# An antibody Fv against a DUF951 protein

The surface we are looking at is a patch of short strands and two cysteine-bearing loops, with the C-terminal tail alongside. It belongs to a DUF951 domain-containing protein from Bacillota.

Here is the target: MTSYQLDDIVQLKKPHACGANAWRIIRMGMDIRIKCQSCGHSVLIPRSRFERLLRKVLVPSGSQDGAGE

And here is the starting Fv: VH: EVQLVESGGGLVQPGGSLRLSCVASGLTLDGAAVSWVRQAPGKGLEWVSAIWGEDDEIYYSDSVKGRFTISRDSSMNTLYLQMDSLRVEDTAVYFCARRGRGYSGGGYYDRPGYEYWGQGTLVTVSS VL: QSVVTQPPSVSAAPGQKVTISCSGGSFNIGVTPVSWYQQLPGTAPKLLIYDNKKRPSGIPDRFSGSKSGTSATLDITGLQTGDEADYYCGTKDIRTDSWVFGGGTKLTVL

Backbone model:
């Protein structure tokens, strides 16, 4: 299973209704809050559901700026 | 009828200040993703600043950061751009733009595209 | 220089098809939807396509968009002289939290 942590930007199996598929994890607990990086709206989902939906980590929280290559 | 109308452009010397306004009618700016976009004469579109997201987060391009301030007055349905320390390269037509909005899952969201545009106001920075 | 690139110009005869490309990266076009804008001379931009391929009300279906990987395209069929304009793609870059436009493509109908 893909590991993940606070402030990671992740991709899920389905995009947001706005069309983007990039979510920042902004809160972790019994539930995970994720914020759409295109429109800025967030949703709260159970951790188990988040883990089933998680496809991959796009931008790890520890990565440096500007390294899009 | 839906309309965005910019005003406040004009001729100013380098180092000067201007405040742009964008008044909306027939649509609401509050809660929607809004931007200032500029276009220098003969050049392409350049995004300048935005307010978006559920927390009304504010963003600036690197070219204006620290010099320009975006704000929104929801009661006046008006978007502002305070421009300080103006430079010759800030010369452009400044457009106000708002994203379209969709409805899904019992709530509104910002569509990924600027559907509404004003006709622009010209800012000229010259000695 | 824009992090999202477009050819500076394209041309085709009336009635023909033209394709305008928009090339970006994994932190913009790869993960955020693309929109396309038409700007007729002396006018404000007009939204043609949002969410990669959706048309707002009033945009004819001879304008179509698509996205694959980190690239997007705008196809215009049945070219008319009134289609002469500058065309821009736009999307959000998630590393810089900025909106970005491509450099623009001038379409000439010969």
């Amino acid at each position: 299973m893909t590991s993940y942590q606070l402030d990671d930007i992740v991709q899920l199996k389905k995009p947001h209704a706005c069309g983007a598929n990039a979510w920042r994890i902004i809160r972790m607990g019994m539930d995970i809050r994720i914020k759409c990086q295109s429109c800025g709206h967030s949703v709260l989902i159970p951790r188990s559901r988040f883990e089933r939906l998680l496809r991959k980590v796009l931008v790890p929280s520890g990565s440096q700026d500007g390294a899009g290559e | 009828e839906v309309q965005l109308v910019e005003s406040g452009g004009g001729l100013v010397q380098p180092g000067g200040s201007l405040r742009l306004s964008c008044v909306a009618s027939g649509l609401t700016l509050d809660g929607a993703a809004v931007s200032w976009v500029r276009q220098a004469p003969g050049k392409g579109l350049e995004w300048v600043s935005a307010i978006w997201g559920e927390d009304d987060e504010i963003y600036y391009s690197d070219s204006v950061k620290g010099r320009f301030t975006i704000s929104r007055d929801s009661s006046m349905n008006t978007l502002y751009l305070q421009m300080d320390s103006l430079r010759v390269e800030d010369t452009a037509v400044y457009f106000c733009a708002r994203r379209g909005r969709g409805y899904s899952g019992g709530g509104y969201y910002d569509r990924p595209g600027y559907e509404y545009w004003g006709q622009g106001t010209l800012v000229t920075v010259s000695s | 220089q824009s992090v999202v690139t477009q050819p500076p110009s394209v041309s085709a005869a009336p009635g023909q098809k033209v394709t305008i490309s928009c090339s970006g990266g994994s932190f913009n076009i790869g993960v955020t939807p693309v929109s396309w804008y038409q700007q007729l001379p002396g006018t404000a931009p007009k939204l043609l396509i949002y969410d990669n391929k959706k048309r707002p009300s009033g945009i004819p279906d001879r304008f179509s968009g698509s996205k694959s990987g980190t690239s997007a395209t705008l196809d215009i069929t049945g070219l008319q002289t009134g289609d002469e304009a500058d065309y821009y793609c736009g999307t959000k870059d998630i590393r810089t939290d900025s909106w970005v436009f491509g450099g623009g493509t001038k379409l000439t109908v010969l």

Every structure and binding effect here is computed, not measured. Numbering runs sequentially along each chain, and residues without a heavy-chain or light-chain label are the target's.

## The light-chain loops and CDR-H3

We begin with light-chain G30→D + R95→K, and the prediction is essentially no change in affinity. Neither this design nor the start can be placed reliably on the target, so the start remains our current lead.

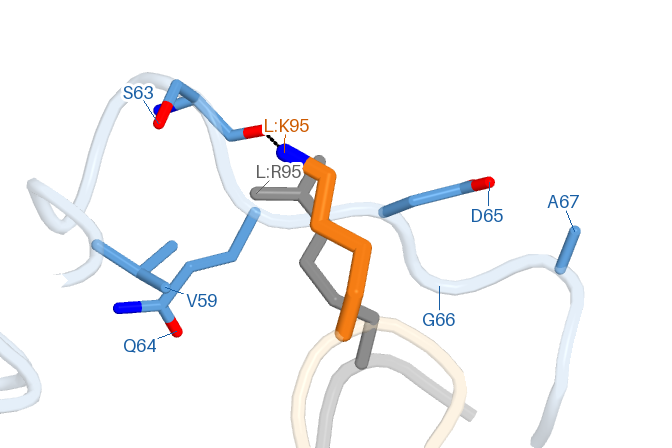
Light-chain R95→K is shown with target V59 and S63 to A67, the old side chain gray, the new one orange and the target blue. Here and below, any dashes link polar atoms that lie close in one sampled model; the text goes by what most predictions agree on, which may be fewer bonds.

With light-chain F27→M + D51→L, the binder is predicted to grip about the same. We still have no trustworthy structure to interpret, and neither mutation is kept.

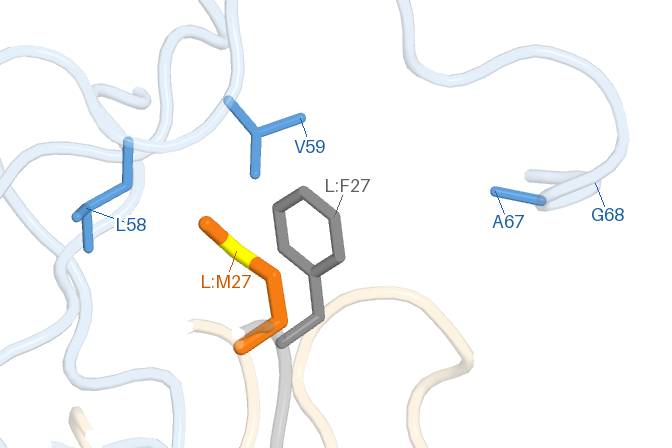
Light-chain F27→M is shown with target L58, V59, A67 and G68.

Given heavy-chain R99→F + light-chain R95→K, the Fv is expected to bind more readily, and this becomes the current lead. A defined pose appears, with heavy-chain F99 grazing S38 and light-chain K95 resting against D65 in the tail. We cannot divide the credit between them.

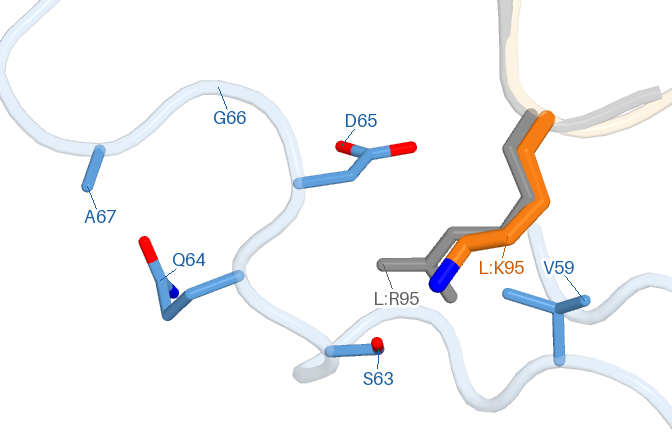
Light-chain R95→K is shown with target V59, Q64 and D65.

## Around the cysteine-bearing loops

As a variant of the current lead, heavy-chain E54→T + light-chain V31→K is a far weaker predicted binder. Heavy-chain E54 had hydrogen bonds to H41 and the S42 backbone, while light-chain V31 paired backbones with N21 and touched A22. With both replaced, the pose becomes uncertain.

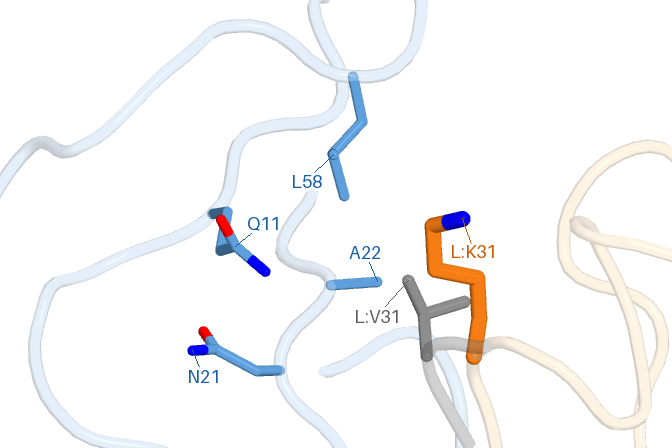
Light-chain V31→K is shown with target Q11, N21, A22 and L58.

Heavy-chain P112→W + light-chain P33→T gives a large computed loss in affinity. In the lead, the heavy-chain proline sits against C18, S38 and C39, and the light-chain proline against G19 and A20. No reliable pose survives; perhaps tryptophan is too bulky, though either mutation could be responsible.

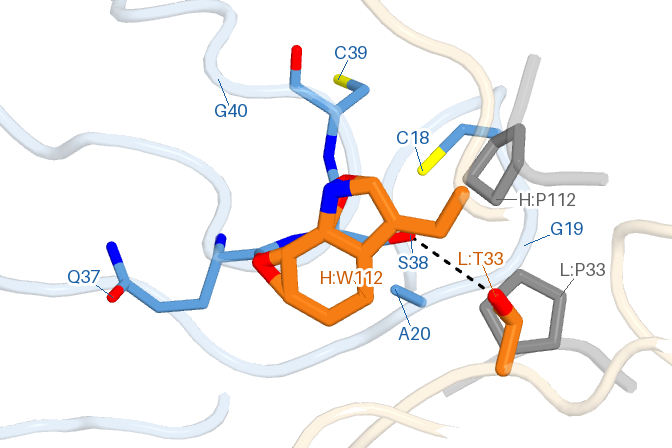
Heavy-chain P112→W + light-chain P33→T is shown with target C18 to A20 and Q37 to G40.

With light-chain P33→A + K92→R, the modelled grip is far better, and we carry both forward. Alanine has the backbone NH that proline lacks, and the light-chain A33 backbone now hydrogen-bonds to S38. The arginine keeps lysine's bond to the Q37 backbone and adds one to its side chain. Meanwhile, heavy-chain W52 settles onto Q37 and S38, and heavy-chain Y109 leaves H16 through C18. Together, the mutations seem to seat the Fv better around Q37 and S38.

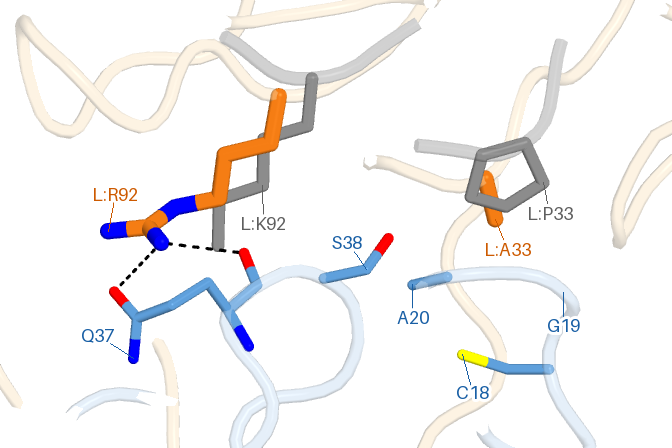
Light-chain P33→A + K92→R is shown with target C18 to A20, Q37 and S38.

Carrying heavy-chain E54→D + D110→N, the Fv is predicted to bind much less readily. Heavy-chain D54 keeps the backbone bonds to G40 and S42 but loses those to the H41 and S42 side chains. Heavy-chain position 110 only brushes C39 either way, so aspartate's shorter reach is a likely, though unproven, cause.

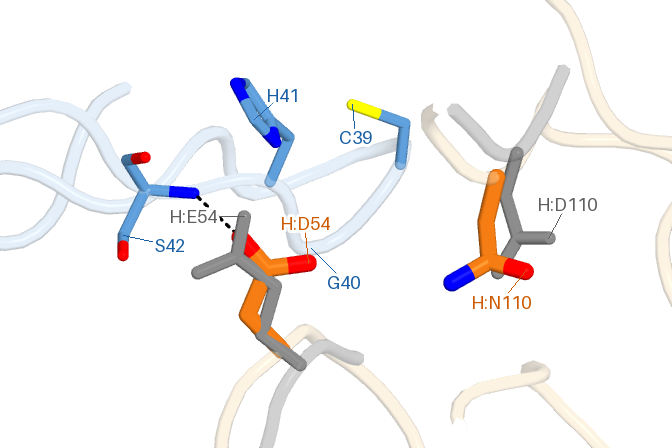
Heavy-chain E54→D + D110→N is shown with target C39 to S42.

## From the I9 patch to C18

Light-chain I94→T makes a far weaker predicted binder than the current lead. Isoleucine lies across I9, A22, Q37 and V59, a largely hydrophobic patch. Threonine retains only Q37, and a new hydrogen bond from its backbone to R24 apparently cannot repay the lost burial.

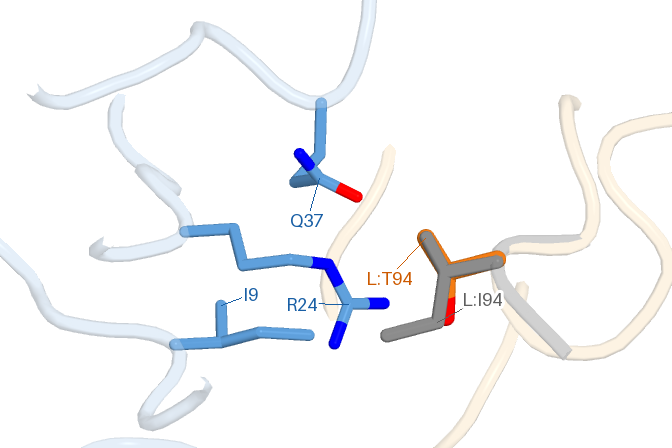
Light-chain I94→T is shown with target I9, R24 and Q37, the old binder overlaid on the new pose.

For light-chain D51→G, the calculation returns a gain in affinity, and this design takes the lead. Aspartate pressed on C18, whereas glycine just skims C18 and G19, and light-chain A33 now meets G19. Removing a charged group beside an uncharged loop may let the surfaces fit more comfortably.

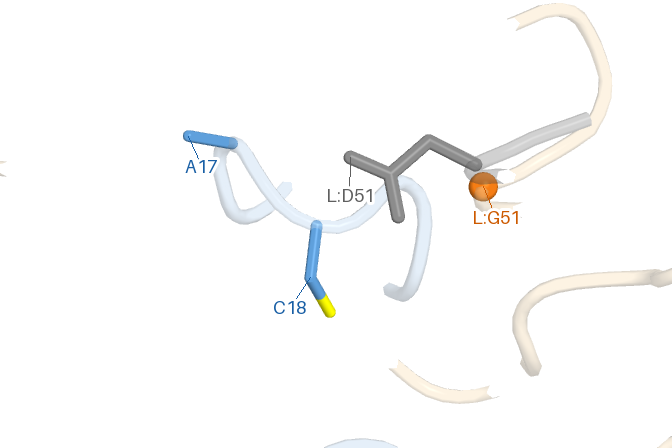
Light-chain D51→G is shown with target A17 and C18.

## Q37 and the basic residues

With heavy-chain W52→E + light-chain R92→E, the predicted grip is far worse. The tryptophan had covered K35 and Q37 through G40, and the arginine had held Q37. Both glutamates instead form salt bridges with K56 in a different pose, seemingly a poor exchange for that broad contact.

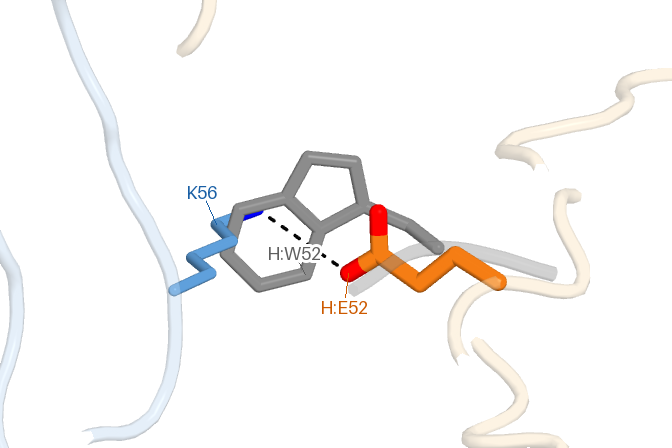
Heavy-chain W52→E is shown with target K56, the old binder overlaid on the new pose.

Given light-chain D97→N, the Fv is expected to bind far less readily. The salt bridge to R24 gives way to a hydrogen bond with the D65 backbone, and heavy-chain W52 loses contacts at K35, Q37 and S38. Since asparagine is nearly aspartate's size, the charge is probably what matters.

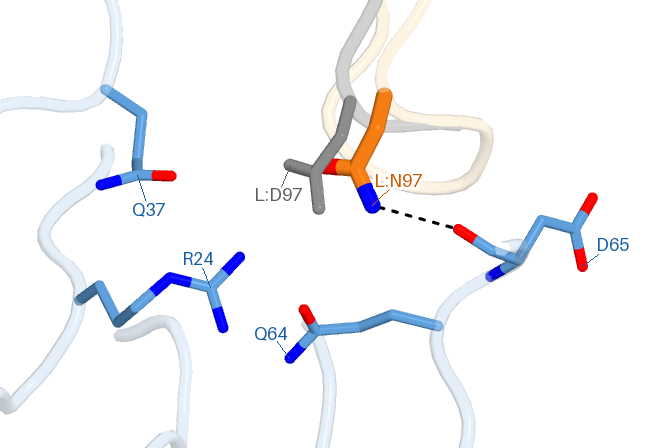
Light-chain D97→N is shown with target R24, Q37, Q64 and D65.

## Where CDR-L1 and CDR-L3 meet the target

As a variant of the current lead, light-chain T32→L + I94→V is predicted to be about equally effective, and it is not kept. Leucine rests on Q37 and S38, which threonine hardly reached, while valine holds I9 and Q37 but gives up A22, L58 and V59. The gains and losses may cancel.

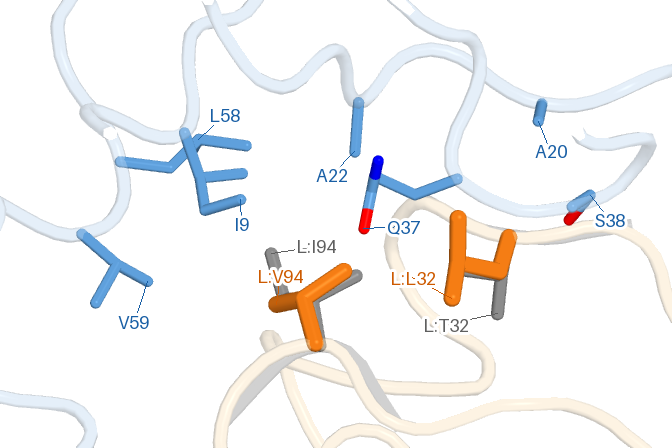
Light-chain T32→L + I94→V is shown with target I9, A22, Q37, S38, L58 and V59.

Light-chain I94→F brings a large computed loss in affinity. Phenylalanine keeps all of isoleucine's partners except L58, so the contacts do little to explain the drop. Possibly a flat ring fits less well than a branched aliphatic chain.

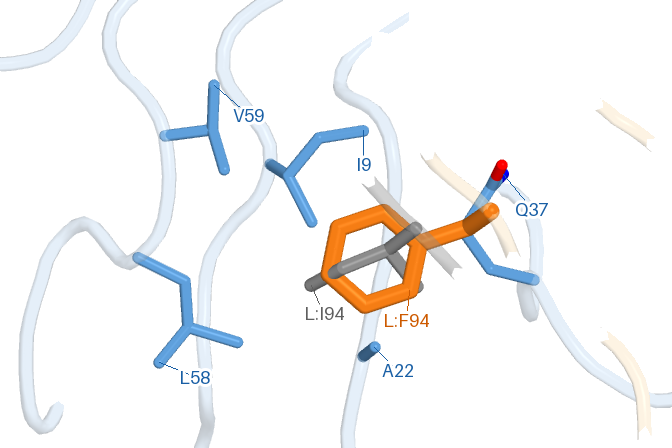
Light-chain I94→F is shown with target I9, A22, Q37, L58 and V59.

With light-chain A33→P + K95→R, both returns to starting residues, the modelled grip is much worse. Proline touches G19, A20 and S38 but loses the hydrogen bond to S38, and light-chain N52 and K54 release the G19 and A17 backbones. Light-chain position 95 makes only glancing contact either way, which points to proline without proving it.

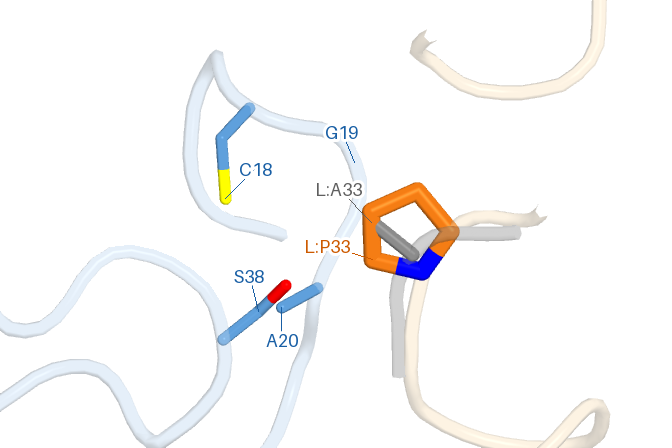
Light-chain A33→P is shown with target C18 to A20 and S38.

Bearing light-chain T32→Y, the Fv is predicted to bind far less readily. Threonine sits just within reach of G19, A20, Q37 and S38; with tyrosine, no dependable pose emerges. There may be too little room between the loops for a ring.

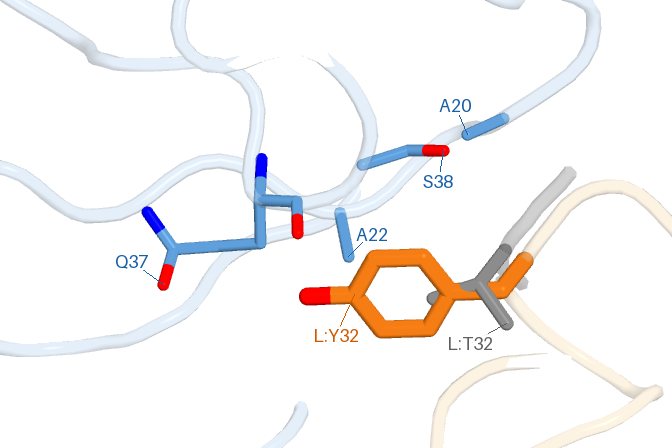
Light-chain T32→Y is shown with target A20, A22, Q37 and S38.

## Along Q37 to S42

Light-chain R92→I makes a much weaker predicted binder than the current lead. Isoleucine leans on S38, but its side chain cannot replace arginine's hydrogen bonds to Q37. That suggests this position needs a long hydrogen-bond donor.

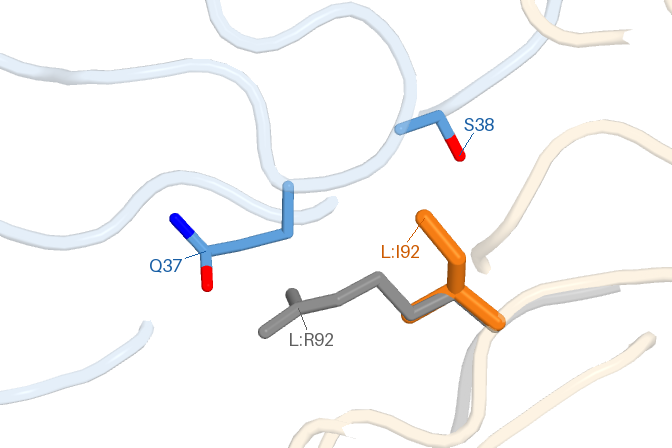
Light-chain R92→I is shown with target Q37 and S38.

For heavy-chain E54→T alone, the prediction is a loss in affinity. Glutamate's hydrogen bonds along G40, H41 and S42 dwindle to a faint contact with G40. As with aspartate, the side chain may simply be too short.

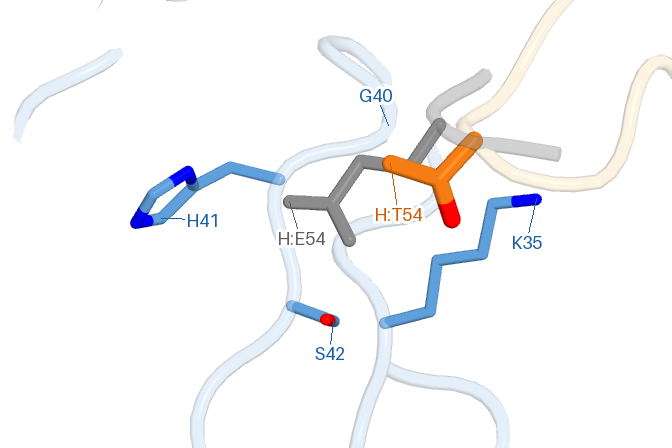
Heavy-chain E54→T is shown with target K35 and G40 to S42.

With light-chain A33→L + R92→K, the computed grip is far worse. Leucine keeps the backbone bond to S38 and spreads across C18 through A20, but lysine makes no bond to Q37. The pose shifts, and heavy-chain W52 loses contacts as heavy-chain Y109 returns to H16 and A17. Either mutation could be moving the Fv off its seat.

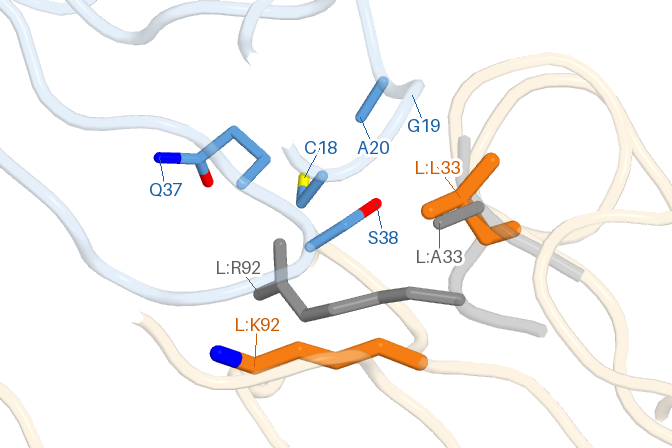
Light-chain A33→L + R92→K is shown with target C18 to A20, Q37 and S38.

## The whole interface

The best design overall carries heavy-chain R99→F with light-chain P33→A + D51→G + K92→R + R95→K. It is predicted to bind far better than the start, with a confidently modelled interface.

Here is its sequence: VH: EVQLVESGGGLVQPGGSLRLSCVASGLTLDGAAVSWVRQAPGKGLEWVSAIWGEDDEIYYSDSVKGRFTISRDSSMNTLYLQMDSLRVEDTAVYFCARFGRGYSGGGYYDRPGYEYWGQGTLVTVSS VL: QSVVTQPPSVSAAPGQKVTISCSGGSFNIGVTAVSWYQQLPGTAPKLLIYGNKKRPSGIPDRFSGSKSGTSATLDITGLQTGDEADYYCGTRDIKTDSWVFGGGTKLTVL

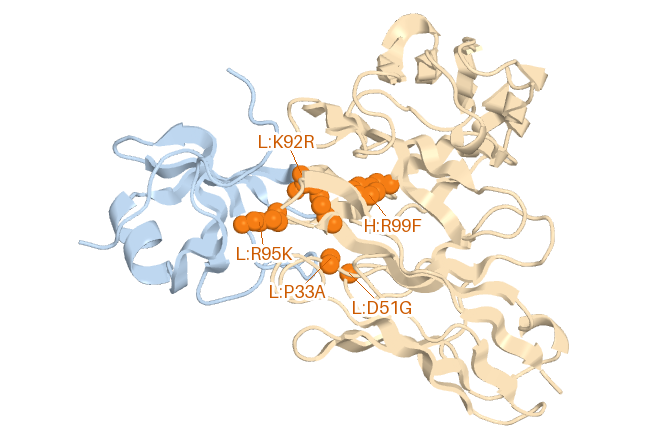
The final complex is shown with the target pale blue, the binder pale orange and side chains that differ from the start as orange spheres.

So what does this target want? The predictions favor a binder that surrounds Q37 through S42. Heavy-chain W52 supplies a broad aromatic face, heavy-chain P112 compact packing, and heavy-chain E54 a long polar reach. Light-chain R92 donates hydrogen bonds to Q37, while the backbone of a small light-chain A33 engages S38.

Around that core, they favor a branched aliphatic residue, light-chain I94, on the I9 patch, and glycine at light-chain position 51 beside C18. Acids belong opposite the target's bases, with light-chain D97 at R24 and heavy-chain D55 and E57 at K35.

They argue against tyrosine at light-chain position 32, a polar or aromatic replacement for light-chain I94, shortening heavy-chain E54, neutralizing light-chain D97, and trading the hold on Q37 for contacts elsewhere.